The target was Peptidase S9A N-terminal domain-containing protein from Polaribacter filamentus, possibly just one domain of it.

Target sequence: MGRKKIAISITSQDKEISEIIILDIPSKTRSSEVIKNCWPSGIGGIHWLPDNSGLIYTHIPEIDKNSKNYILNTASVIYKLGDSPKNSKTLFSKTNNPELDLKSKDFCIIYFWNQTDKYLIAKVGGIGFKDYYYAPVNSITNKKIQWKPLFKKNIK

Starting binder: MSKKNEAYLYLIRIDDDQKDFVYFFQASQELSEEELEIVVEFLKDYLVENKGIDLELYKFKKEYEDEN

This is the structural model for those sequences.
Amino acid sequence: MGRKKIAISITSQDKEISEIIILDIPSKTRSSEVIKNCWPSGIGGIHWLPDNSGLIYTHIPEIDKNSKNYILNTASVIYKLGDSPKNSKTLFSKTNNPELDLKSKDFCIIYFWNQTDKYLIAKVGGIGFKDYYYAPVNSITNKKIQWKPLFKKNIK
Amino acid sequence: MSKKNEAYLYLIRIDDDQKDFVYFFQASQELSEEELEIVVEFLKDYLVENKGIDLELYKFKKEYEDEN
């Protein structure tokens, strides 16, 4: 485990885009990296890895303020402490998971509630209820996670 | 008693007339009240220095997410 740290998601109310800063509590210093273009998910949007080596968060790769649908192609990624956010590894997205028939406007969110959980839950968010998937936490080291359906709802 | 089974999620919400700032904290371990004060002081300084916001941070609460 590492020193006690906190990830802070900073969002203004007029935007659905946040940034993440990381504070090291004992030293009262922050990481020089600011993780930008994050979906400002409340509960379930930012998760420390079990060994505290990094974070899972939802990244927004395309921002077009001239469109009502300016948030497209979100991806849940791992950011490793001390690295550049540009090197983050994608775990769950439309591009990386074509077999799941995800749409560009779907939010690709991973839930990992307790660091002792053995499974990741991948949720397809959006208007209405969408599909849920699961995979073992240790599969995050795989080149590609094999997401299995947890259950499916009728799309509304 | 077993706090290790709970998510270490903290919510700080600061309201003004037309804009809310919502800060979600995900701690790697449970924070004490003293450690939360460190976070609050850091956030005040960060917002002044990097966002030009002089924040009155006196509405804080600790929230635990859905437990087991």

Every structure and binding outcome described here came from computation rather than measurement.

## Val39 to Phe

Substituting the binder's Val39 to Phe was expected to strengthen the complex. The starting design had no reliable predicted placement, whereas Phe39, on the binder's first helix, settled against the target's Ile6, Ile8 and Leu23. The larger ring probably covered this hydrophobic patch better than valine could. This design became the current lead.

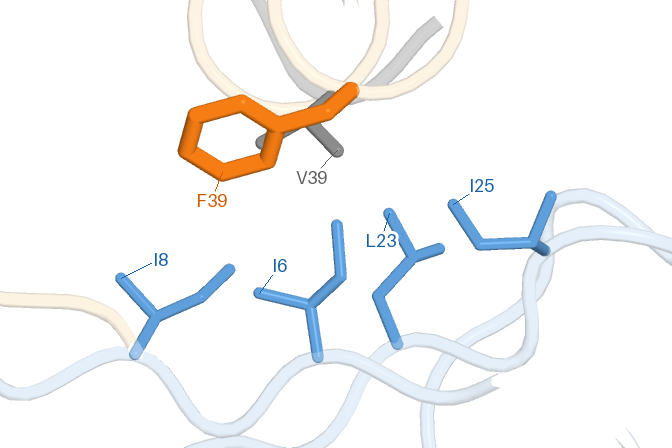
Val39 to Phe near target Ile6, Ile8, Leu23 and Ile25, with the old side chain gray, the new one orange and target residues blue. These views use one predicted model apiece and draw its polar contacts as dashes; the discussion ignores those that don't recur across predictions.

## Lys4 to Arg

Once Lys4 to Arg was introduced in a binder loop, the predicted interaction strengthened. The lysine had made no consistent contact, and the arginine only grazed the target's Gln115, too little to explain the gain. Arg4 joined Phe39 in the current lead.

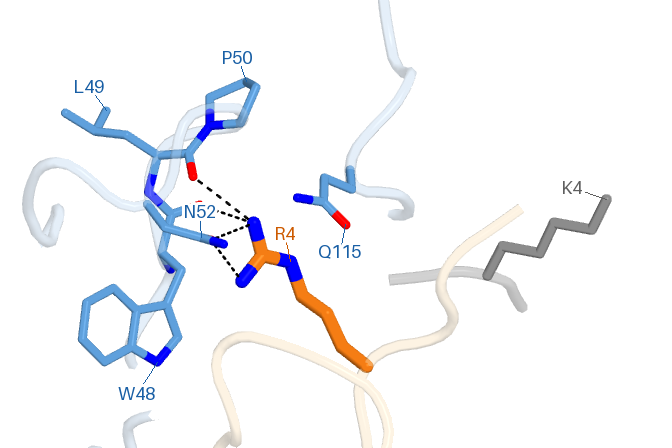
Lys4 to Arg near target Trp48, Asn52 and Gln115, with the old binder overlaid on the new pose.

## Phe42 to Met

Per the model, Phe42 to Met probably impaired recognition of the target. From the binder's helix, phenylalanine had reached target Ile8, Ile21, Leu23 and Arg30. Methionine kept only Leu23, turning toward Lys28 and Thr29, and binder Tyr8 lost contact with target Gly42. A broad ring apparently suited the isoleucines better than a flexible chain, and Phe42 stayed.

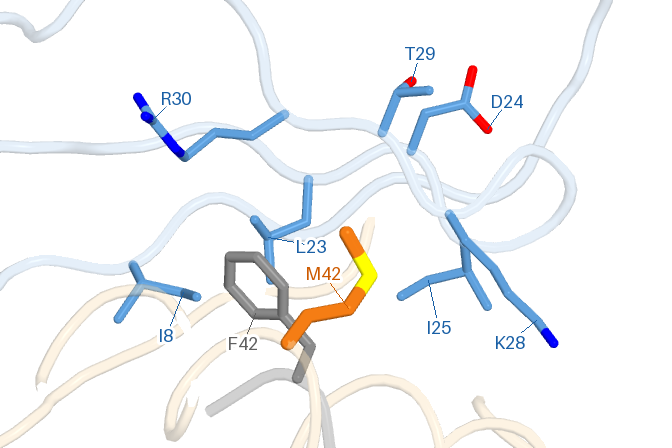
Phe42 to Met near target Ile8, Leu23, Lys28, Thr29 and Arg30.

## Phe24 to Leu

With Phe24 to Leu, on the binder's second strand, predicted binding got worse. The backbone hydrogen bond to target Ser9 survived, but leucine touched Gly42 where the ring had rested on Ser41 and Ile46. Losing the hydrophobic contact with Ile46 may have been the cost. The current lead kept Phe24.

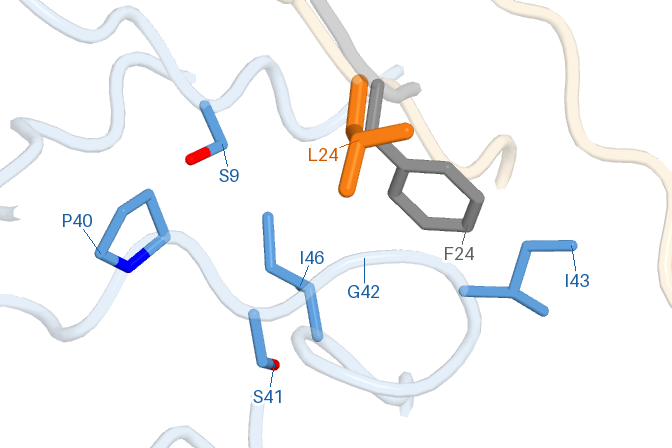
Phe24 to Leu near target Ser9, Ser41, Gly42 and Ile46.

## Phe25 to Ile

Carrying Phe25 to Ile, the binder was predicted to underperform the current lead. Both side chains lay against the target's Ile6 and Ile8, so the contacts offered no clear explanation. Perhaps the smaller isoleucine filled the space less completely. Phe25 was retained.

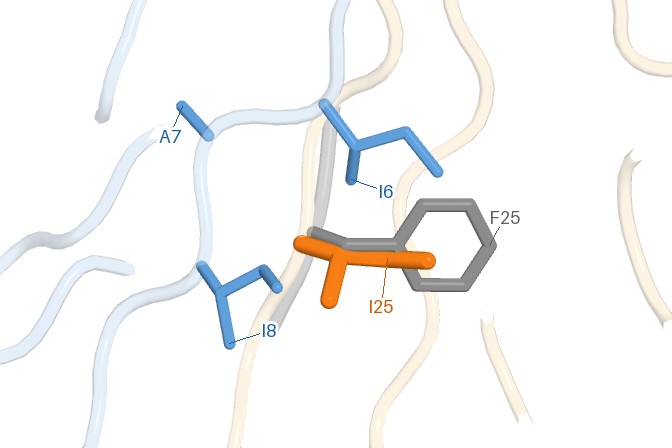
Phe25 to Ile near target Ile6, Ala7 and Ile8.

## Asn50 to Lys

The helix substitution Asn50 to Lys was expected to weaken the complex. Asparagine had had no regular partner, while lysine brought a positive charge close to the target's Arg30, which probably repelled it. Binder Tyr8 also came away from target Gly42. The substitution was dropped.

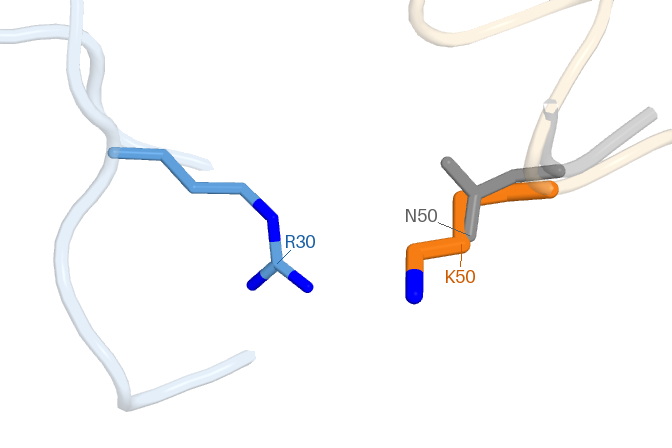
Asn50 to Lys near target Arg30.

## Val22 to Thr

Once Val22 to Thr entered the binder's second strand, the modelled interaction weakened. Valine had only brushed target Thr11, whereas threonine formed a backbone hydrogen bond with it. Target Gly42 meanwhile lost binder Tyr8 and gained Phe24. These changes did not clearly explain the decline, but an added hydrogen bond evidently guaranteed nothing. Val22 stayed.

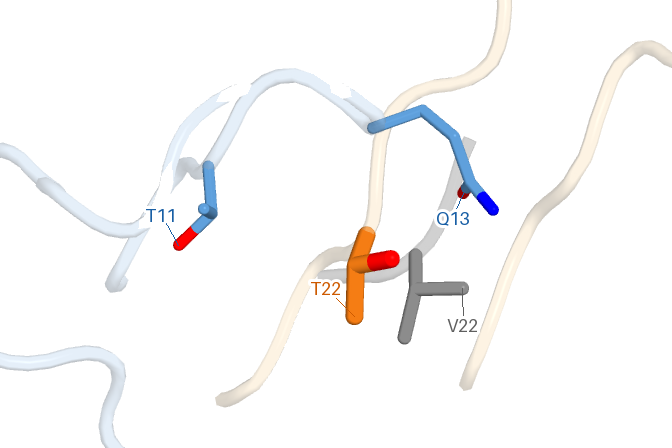
Val22 to Thr near target Thr11 and Gln13.

## Ala27 to Arg

According to the model, Ala27 to Arg probably impaired recognition. At this strand position, both residues made only glancing contact with target Lys5, Ile6 and Trp48. Elsewhere, binder Asp20 gained contact with target Gln13 and binder Phe24 with target Ser9 and Gly42, while binder Tyr8 left Gly42. The long side chain may have nudged the strand without earning a partner of its own, and it was not kept.

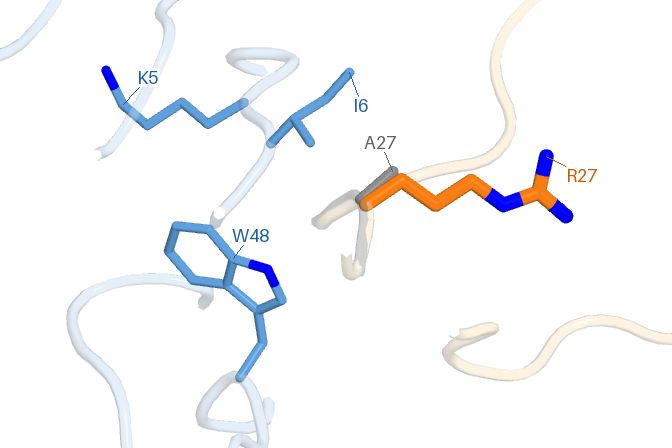
Ala27 to Arg near target Lys5, Ile6 and Trp48.

## Ala27 to Met

When it came to Ala27 to Met, predicted binding got much worse. Alanine's light contacts gave way to a binder that could not be placed reliably. The position seemed to prefer a small residue, although bulk alone could not explain why arginine had done less harm. Ala27 remained.

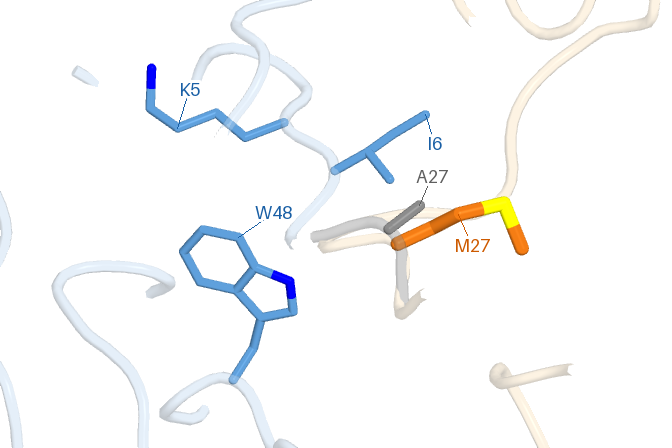
Ala27 to Met near target Lys5, Ile6 and Trp48.

## Phe39 to His

With Phe39 to His included, the binder was expected to fall behind the current lead. Histidine kept target Ile6 but lost Ile8 and Leu23, and binder Phe42 lost target Ile8 and Ile21. A new hydrogen bond from binder Gln26 to the backbone of target His47 did not compensate. Taken with the original valine, this suggested that the site needed both size and hydrophobicity. Phe39 stayed.

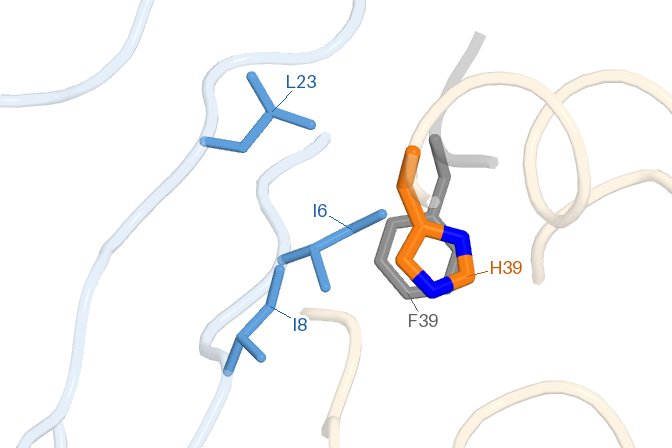
Phe39 to His near target Ile6, Ile8 and Leu23.

## Gln29 to Asn

Shortening a binder loop side chain, Gln29 to Asn, was expected to weaken the complex. Both residues leaned on target Lys4, but asparagine hydrogen-bonded to target Asn52 instead of the backbone of Gly2. It may have lacked the reach for the original bond. The current lead kept Gln29.

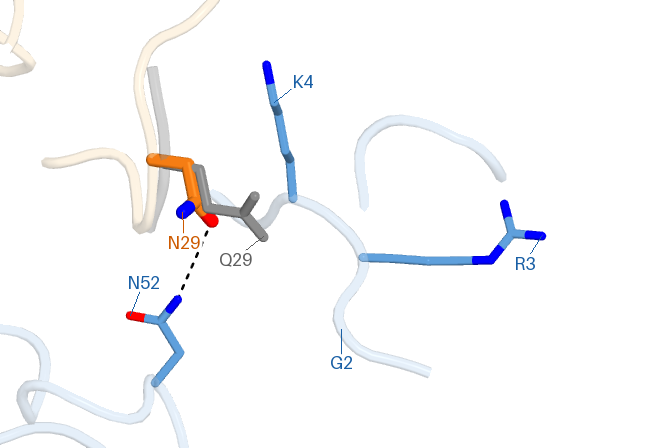
Gln29 to Asn near target Gly2, Lys4 and Asn52.

## Ala27 to Ile

Once Ala27 to Ile was introduced, the predicted interaction weakened sharply. Where alanine had sat lightly beside target Lys5, Ile6 and Trp48, isoleucine left no dependable binding arrangement to inspect. Long or branched, charged or hydrophobic, each larger replacement had fared worse, hinting at limited room. Ala27 was retained.

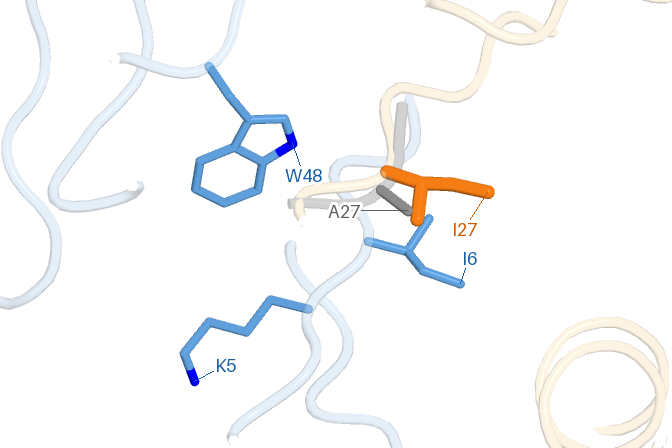
Ala27 to Ile near target Lys5, Ile6 and Trp48.

## Glu35 to Leu

Per the model, Glu35 to Leu probably impaired recognition. From the binder's helix, glutamate had touched target Lys4 and Ile25 and formed a salt bridge with Lys4. Leucine kept Ile25 and added Ile6, but gave up the bridge, and the binder shifted. Binder Tyr8 left target Gly42, and binder Gln26 and Gln29 lost their hydrogen bonds to the backbones of target Trp48 and Gly2, respectively. The charge pair had probably helped hold the binder in position, and Glu35 stayed.

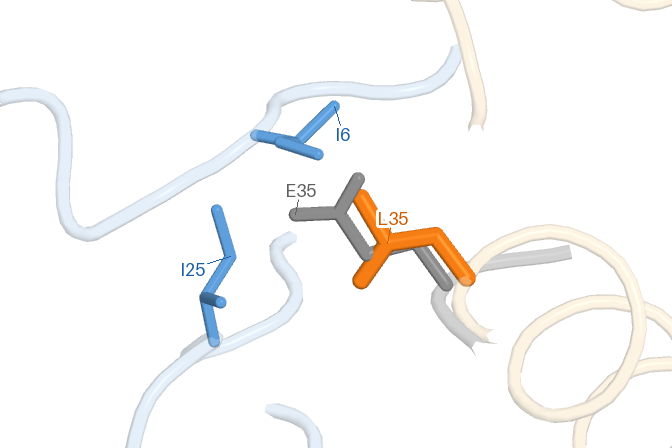
Glu35 to Leu near target Ile6 and Ile25, with the old binder overlaid on the new pose.

## Ser28 to Pro

As for Ser28 to Pro, predicted binding got far worse. This loop serine had bonded to the backbone of target Lys5 through both its backbone and its hydroxyl, touched Trp48 and Asn52, and made a backbone hydrogen bond to Asn52. With proline, no credible placement emerged. Proline has neither a hydroxyl nor a backbone NH, so it probably broke this network. Ser28 remained.

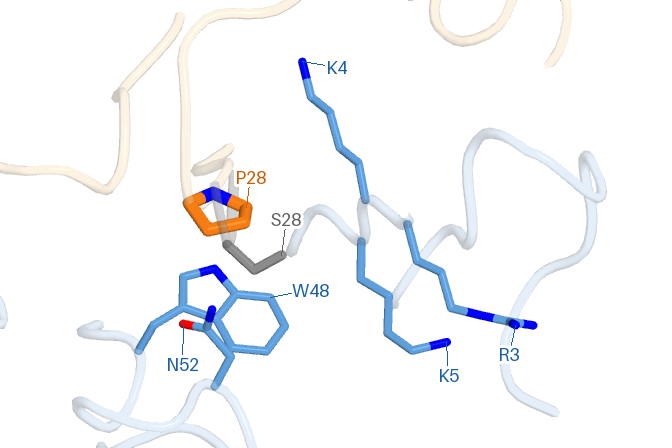
Ser28 to Pro near target Lys5, Trp48 and Asn52.

## Gln26 to Thr

With Gln26 to Thr included, the binder was predicted to outbind the current lead. The position kept its backbone hydrogen bonds to target Ala7 and Trp48. Glutamine's side-chain bond and packing with Trp48 were replaced by contact with target Ile46. Threonine branches at its beta carbon and favors strands, so it may have steadied the pairing with the target. Thr26 was carried forward.

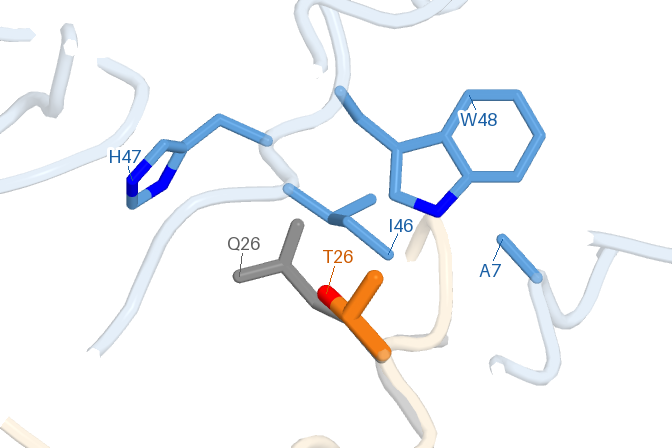
Gln26 to Thr near target Ala7, Ile46 and Trp48.

## Tyr23 to Val

Tyr23 to Val was expected to strengthen the complex. Both residues rested on target Ile10, but the neighboring stretch gained contacts: binder Asp20 and Val22 formed backbone hydrogen bonds with target Gln13 and Thr11, respectively, and binder Phe21 met target Ser12. The compact, strand-favoring valine plausibly let the two strands pair further along their length. Val23 entered the current lead.

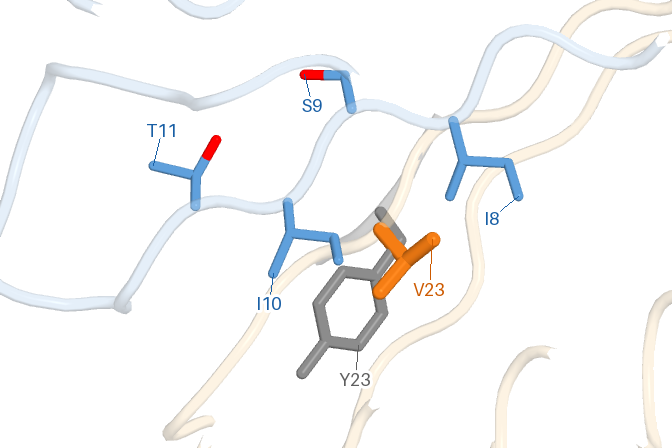
Tyr23 to Val near target Ser9, Ile10 and Thr11.

## What the predictions favored

The best design combined Val39 to Phe, Lys4 to Arg, Gln26 to Thr and Tyr23 to Val. It was predicted to bind far better than the starting design, with a confidently modelled interface.

Final binder: MSKRNEAYLYLIRIDDDQKDFVVFFTASQELSEEELEIFVEFLKDYLVENKGIDLELYKFKKEYEDEN

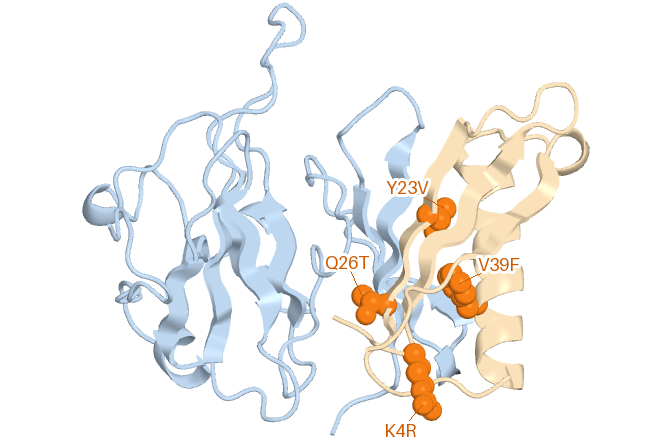
The final complex, with the target pale blue, the binder pale orange and side chains that differ from the start as orange spheres.

Above all, the predictions favored a binder strand running antiparallel to the target's Lys5 to Gln13 segment, with binder positions 20, 22, 24, 26 and 28 supplying backbone hydrogen bonds. Along that stretch they preferred valine at 22, compact beta-branched residues at 23 and 26, phenylalanine at 24 and 25, alanine at 27 and serine at 28.

They also favored large hydrophobic rings at binder helix positions 39 and 42, covering the target's Ile6, Ile8, Ile21 and Leu23. At the edge, they preferred binder Glu35 paired with target Lys4, and glutamine over asparagine at 29. Arginine at binder position 4 helped for reasons the contacts left unclear.

The changes to avoid, by these predictions, were smaller or more polar replacements for those phenylalanines, larger residues at 27, proline at 28, loss of the negative charge at 35, and a positive charge at 50 facing the target's Arg30.